Reshaping a minibinder against RusA

A tryptophan lies near a proline, a glutamate and a histidine at one end of a mostly helical site on RusA, a crossover junction endodeoxyribonuclease from Alphaproteobacteria. A 64-residue minibinder covers this site with two helices joined by a loop. All structures here come from models, and effects on binding are predicted from those structures rather than measured.

Target sequence: MKTIVMPFPPSSLSGHAKGHWRAKAAETRQWRDHAWMAALEAGARKARLGDGDIVLRVRFVPPNHRSDRTNFPNRMKPIFDGIADALKVNDRRFLPKYEFAESEKPGRVEITIGALA

Starting binder: NEIEELLSAMMDAVGPEVRARVDGLDERSEGPSPEDIEFIRTGVKRMDELMAAYYAAKAAREAQ

The predicted pose of the binder on its target:
């Protein structure tokens, strides 16, 4: 399976965001659908995953170096949901492992699947 | 308004026709054809463009 590449997730995807719930729900759905398509593009329907944990190597390439790296994982839930949809699995099987790269413009997040720890 | 139209366009980009095409992939023992992969790749590009426009429009509104 190829590496899944997504735009860098905005802070508004964090699970603790308050405010306009309708806009948050719509944004969350859009990131889920985008990740679903990107995972299909990467070959999610040909993946052979077995029954154990699914290791997700997540490489954050932020668009600048001003962001707090410890907040980046909190933005990933919609993206993981979309990947789970494409793989036809429950996301309880996901074992994410995070990597933090130097900034690039534009930023991205890279998700690689299939390496069991 | 533009933000709402962009949200609607993003929702439509993965509507019933796209989902039906993706469901059809499960019917093939050999996996996605080159045409299927191009369809998906075009969809990802479309979503990238809409998402960029959406966040640009939000940034412009917030600057007012």
């Amino acid at each position: 399976m190829k590496t899944i590449v997504m735009p860098f997730p905005p802070s508004s995807l964090s699970g603790h965001a308050k405010g306009h719930w309708r806009a948050k729900a719509a944004e969350t759905r859009q990131w889920r659908d985008h990740a679903w398509m990107a995972a299909l593009e990467a070959g999610a329907r040909k993946a052979r995953l077995g029954d154990g944990d699914i290791v997700l190597r997540v490489r954050f390439v932020p668009p600048n170096h001003r962001s707090d790296r410890t907040n980046f994982p909190n933005r990933m839930k919609p993206i993981f949901d979309g990947i789970a949809d494409a793989l036809k699995v429950n996301d309880r099987r996901f074992l994410p492992k995070y990597e933090f790269a130097e900034s690039e413009k534009p930023g991205r997040v890279e998700i690689t699947i299939g390496a069991l720890a | 308004n533009e933000i709402e139209e962009l949200l609607s366009a993003m929702m439509d980009a993965v509507g019933p026709e796209v989902r039906a095409r993706v469901d059809g992939l499960d019917e093939r023992s050999e996996g996605p054809s080159p045409e299927d992969i191009e369809f998906i790749r075009t969809g990802v590009k479309r979503m990238d463009e809409l998402m960029a426009a959406y966040y640009a429009a939000k940034a412009a509104r917030e600057a007012q």

Each candidate makes one or more replacements in the incumbent, the best binder so far, and is compared with it.

The first candidate combines D26Y and E62L. In the binder's first helix, Asp26 forms salt bridges with target Arg45 and Lys88, while Glu62, in the second, has no stable partner. The modelled interface improves, and both replacements are kept. Tyr26 lies against target Leu40, Arg45, Ala86 and Lys88 and hydrogen-bonds to the Ala86 backbone. A ring may suit the long hydrocarbon stems of these basic residues, although its effect cannot be separated from that of Leu62.

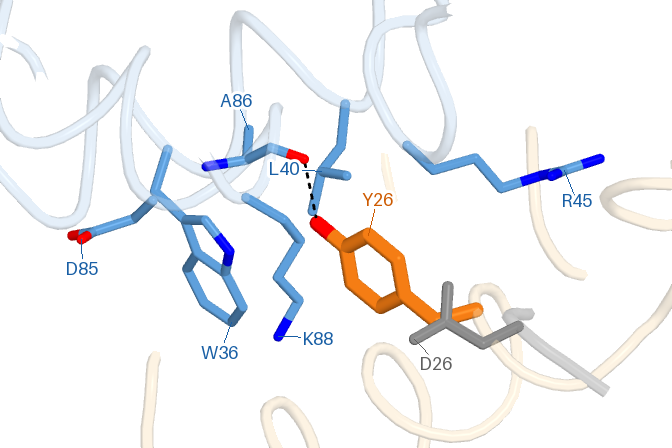
D26Y, with the old side chain gray, the new one orange, and target residues including Leu40, Arg45, Ala86 and Lys88 blue. Throughout, dashed lines are the polar contacts of just the one model drawn; the discussion ignores those that don't recur across predictions.

Next come R19P and Y26R, both in the first helix. Arg19 pairs with target Asp33 and rests on Trp36, near the like-charged Arg29, and Tyr26 holds the patch just described. The modelled interface deteriorates sharply, and the incumbent stays. The binder cannot be placed reliably. Proline may disrupt the helix, and Arg26 may be repelled by target Arg45 and Lys88.

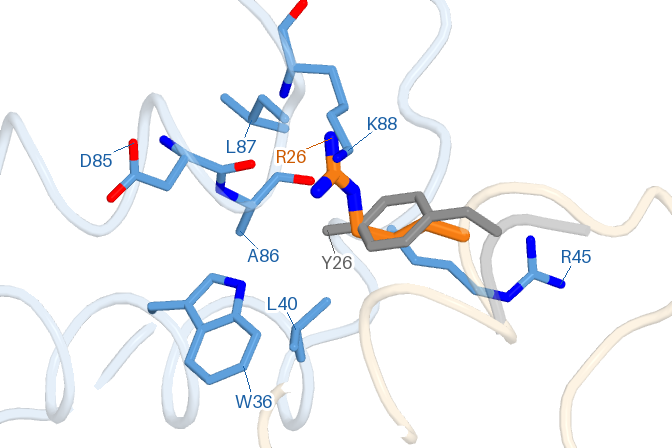
Y26R laid onto the earlier pose, near target Leu40, Arg45 and Lys88.

P32L changes a loop proline that leans on target Arg45. This makes the modelled interface deteriorate, so proline remains. Leu32 reaches the same arginine, and the contacts offer little explanation. Perhaps proline's rigid backbone helps shape the loop.

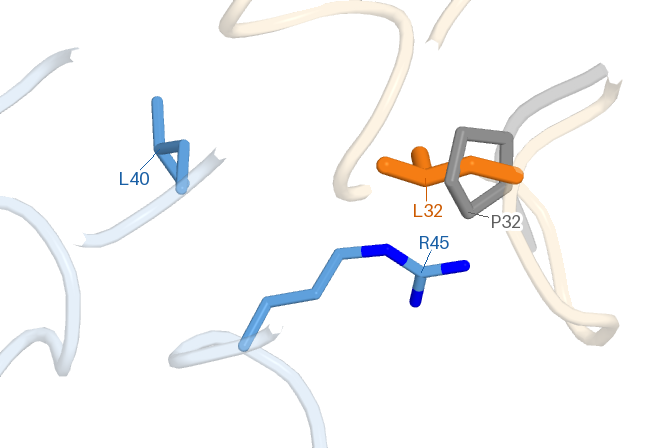
P32L beside target Leu40 and Arg45.

Another candidate pairs G31E, at a loop glycine that grazes target Arg45, with L62E, at a position with no lasting contact. A large deterioration of the modelled interface follows, and neither is kept. Glu31 gains a salt bridge to target Lys46, but the second helix loses contacts with target Leu40, Glu41 and Glu27. The loop may need glycine's flexibility, or losing Leu62 may matter. A new salt bridge does not guarantee a net gain.

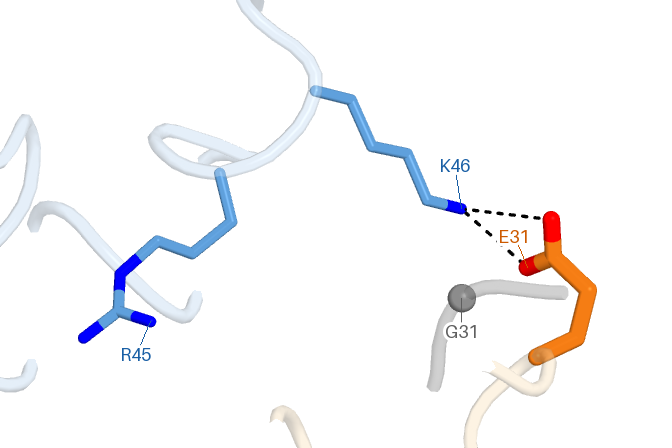
G31E with target Arg45 and Lys46.

Y26W enlarges the ring beside target Arg45 and Lys88, while M47D replaces a second-helix methionine lying on target Asp33, His34 and Met37. The modelled interface deteriorates greatly, and the pair is dropped. No dependable binding arrangement emerges. Aspartate would put a negative charge near target Asp33 and remove nonpolar packing, and tryptophan may be too bulky.

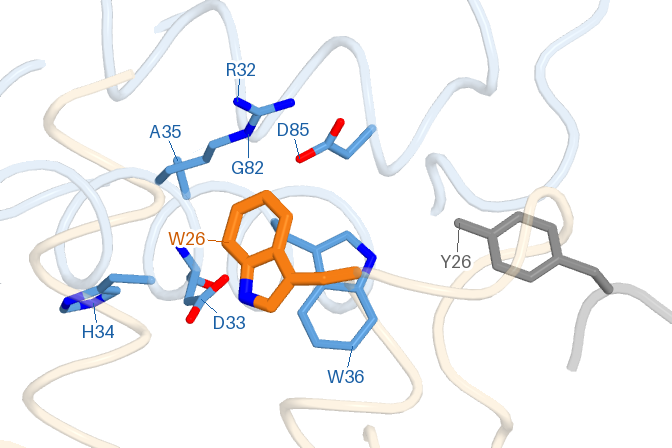
Y26W superimposed on the earlier pose, with target residues including Asp33, His34 and Trp36.

R19K and L25K put two lysines in the first helix. Arg19 engages target Asp33 and Trp36, whereas Leu25 only brushes target Arg45. The incumbent survives, as the modelled interface deteriorates severely and the binder's position becomes uncertain. Lysine keeps arginine's charge but lacks its flat guanidinium group, which may matter against an aspartate and an aromatic ring. Alternatively, Lys25 may repel target Arg45.

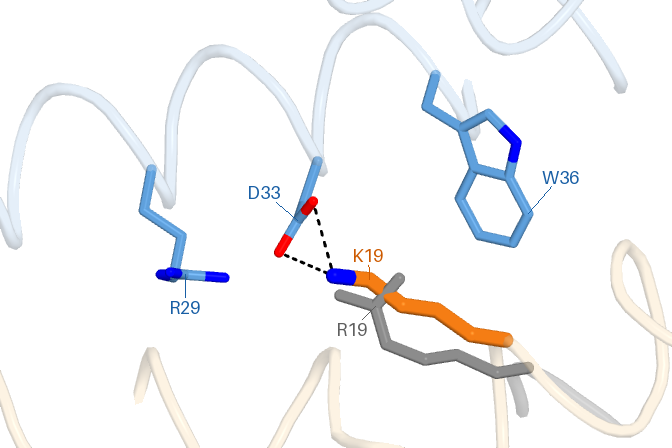
R19K among target Arg29, Asp33 and Trp36.

In the following candidate, S29P alters a loop serine in slight contact with target Lys46, and D48E lengthens a second-helix aspartate hydrogen-bonded to target His34. The modelled interface deteriorates, and both are discarded. Glu48 still touches the histidine but loses the hydrogen bond, and packing on target Leu40 thins. The shorter acid probably fits better, though a stiffened loop could also be responsible.

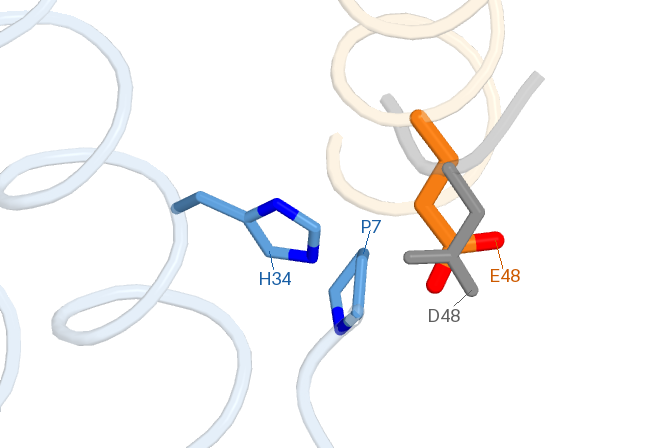
D48E next to target Pro7 and His34.

L7M replaces a first-helix leucine resting on target Ala26. Here the modelled interface improves, giving a new incumbent. Met7 keeps that contact and extends to target Glu27 and Gln30. Its longer, flexible chain seems to follow the target helix better, despite some packing lost elsewhere.

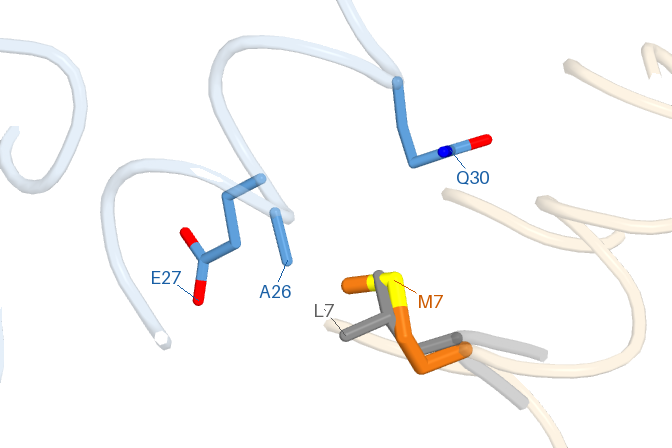
L7M against target Ala26, Glu27 and Gln30.

N1S changes the binder's first residue, which has no regular partner, and M10Q replaces a first-helix methionine that touches target Gln30. With this pair the modelled interface improves, and both are carried forward. Neither new residue contacts the target consistently. Instead, binder Ser8 hydrogen-bonds to Gln30 and binder Met11 settles against it, while Met7 loses its contacts. The benefit may come from a small repositioning of the helix, and it cannot be assigned to either replacement.

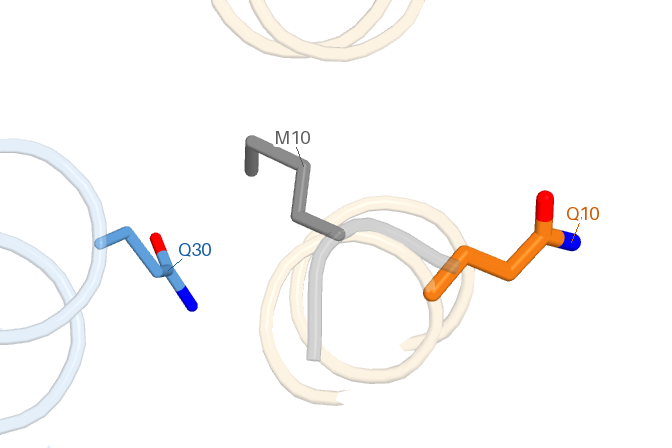
M10Q near target Gln30.

L6S and P16S introduce serines into the first helix, where Leu6 has no stable contact and Pro16 just reaches target Asp33. The modelled interface holds about level, so the incumbent is retained. Neither serine engages the target, which suggests that these positions are peripheral.

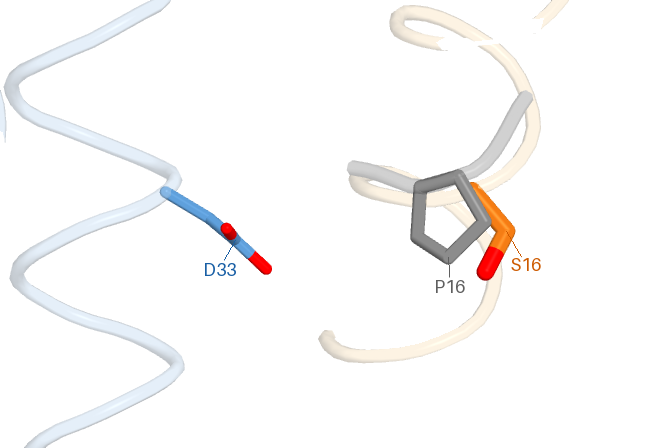
P16S with target Asp33.

P32L is now tried in the updated incumbent, whose loop proline still meets target Arg45. Again the modelled interface deteriorates, and the replacement is rejected. Leu32 preserves the local contact, but distant binder residues Ser8 and Met11 release target Gln30 as Met7 and Gln10 take it up. The loop may influence how the whole first helix sits.

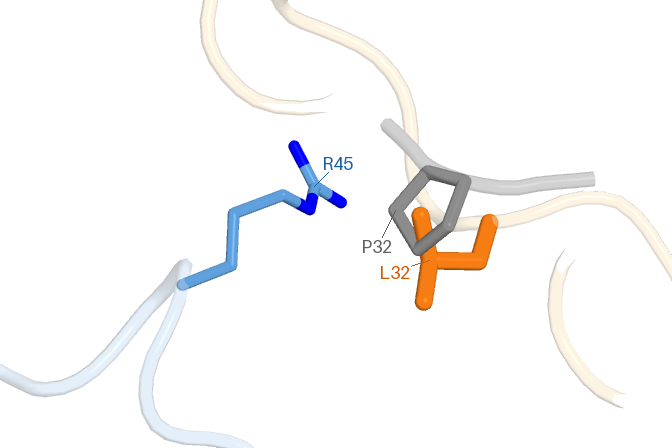
P32L alongside target Arg45.

The same loop replacement, P32L, is then combined with M11L, at the first-helix methionine that covers target Gln30. This time the modelled interface deteriorates steeply, and the incumbent stands. Leu32 stays on target Arg45, while Leu11 moves to target Ala26 and Arg29. Binder Ser8 loses its hydrogen bonds, and binder Asp12 its salt bridge to Arg29. Because the loss exceeds that from P32L alone, the branched leucine at position 11 probably adds a cost.

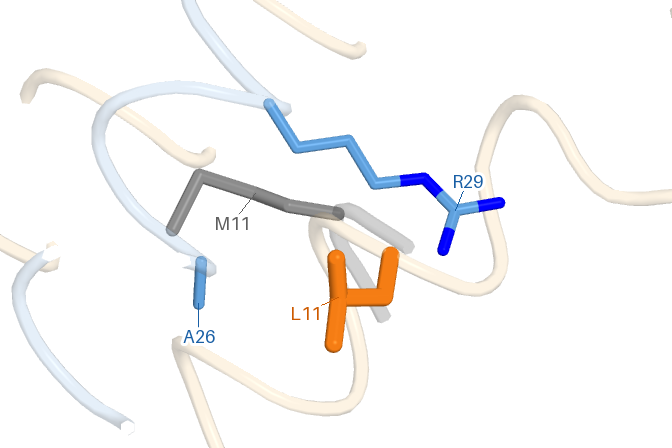
M11L with the old binder laid onto the new pose, beside target Ala26 and Arg29.

M11L also appears with K45R, removing the methionine on target Gln30 and changing a second-helix lysine with no persistent contact. The deterioration of the modelled interface is large, and neither replacement is adopted. Without a trustworthy pose, contacts cannot explain it. Leu11 is the suspect shared with the previous candidate, but it has not been tested alone.

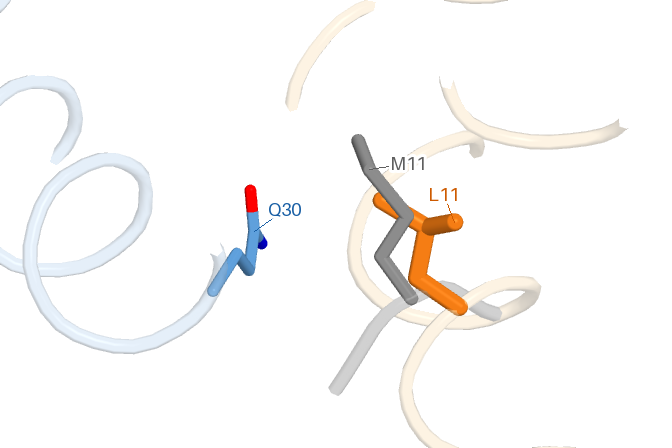
M11L overlaid on the earlier pose at target Gln30.

R21Y replaces a first-helix arginine that has no steady hold on the target, accompanied by P32L at the proline on target Arg45. The modelled interface deteriorates heavily, leaving the incumbent in place. The binder finds no convincing placement. Tyr21 may compound the loop penalty by altering the binder's own packing or charge balance.

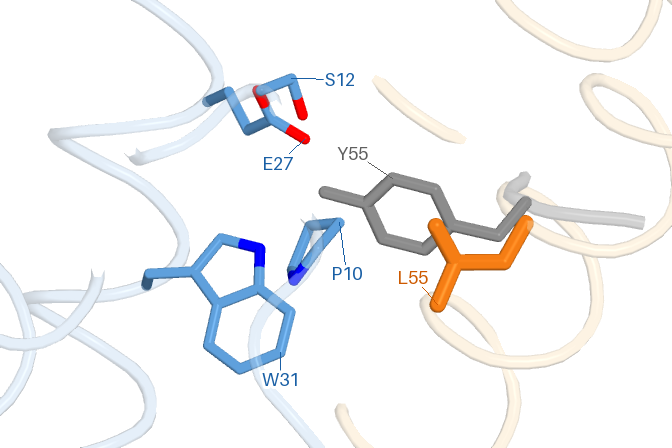
P32L and target Arg45.

Y55L removes a second-helix tyrosine that nestles against target Pro10 and Trp31 and hydrogen-bonds to Glu27 and Trp31. On this change alone the modelled interface deteriorates greatly, so tyrosine stays. Leu55 retains only the Pro10 contact. Hydrophobicity apparently cannot substitute for a ring tipped with a hydroxyl.

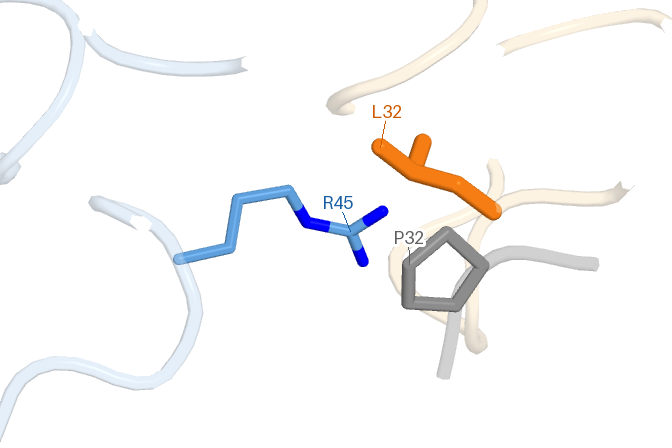
Y55L amid target Pro10, Ser12, Glu27 and Trp31.

Y55I exchanges that same tyrosine, with its links to target Pro10, Glu27 and Trp31, for a beta-branched residue. The modelled interface again deteriorates sharply, and the candidate is set aside. Ile55 makes no lasting contact, consistent with a need for tyrosine's reach and hydrogen bonding.

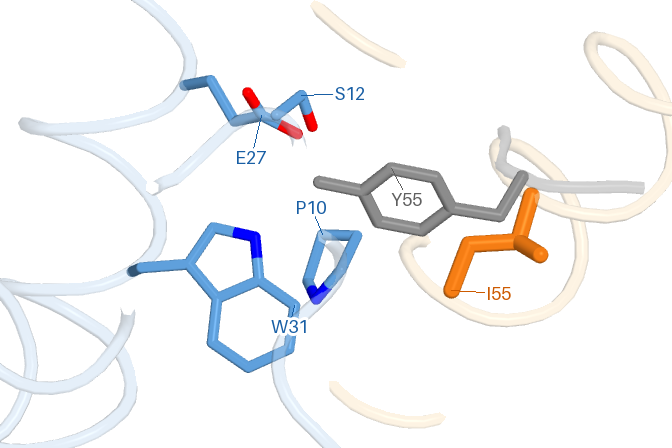
Y55I facing target Pro10, Ser12, Glu27 and Trp31.

The best design overall carries N1S, L7M, M10Q, D26Y and E62L. Its interface is confidently modelled and is predicted to be far better than the starting one.

Final binder: SEIEELMSAQMDAVGPEVRARVDGLYERSEGPSPEDIEFIRTGVKRMDELMAAYYAAKAARLAQ

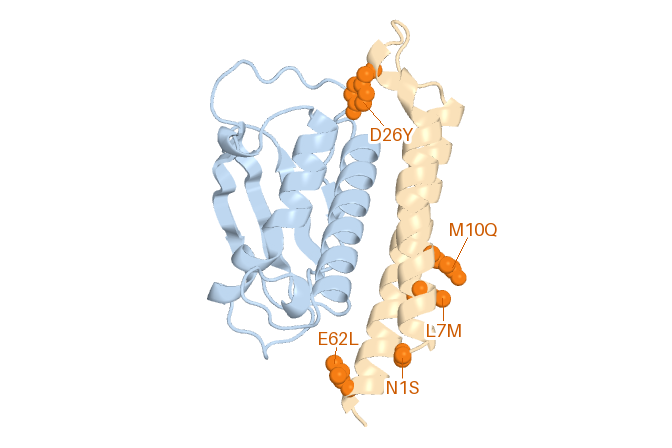
The final complex, with the target pale blue, the binder pale orange, and side chains that differ from the start as orange spheres.

On the binder's second helix, the predictions favor Tyr55 most clearly, for its packing and hydrogen bonds around target Trp31. Nonpolar Ile40, Val44, Met47 and Met51 cover the target helix from Gln30 to Glu41, and the short acid Asp48 bonds to target His34, though none of these was tested alone.

On the first helix, they favor Ser8, Met11 and Asp12 around target Arg29 and Gln30, Arg19 against target Asp33 and Trp36, and Tyr26 along target Arg45 and Lys88. That evidence comes from contacts and paired replacements. Methionine is preferred to leucine at position 7, although its contacts do not persist. In the loop, the predictions favor keeping Pro32 and, less certainly, Gly31. They argue against aliphatic residues at binder position 55 and leucine at 32, and more tentatively against leucine at 11, an acid at 47, loss of Arg19, and added positive charge facing target Arg45.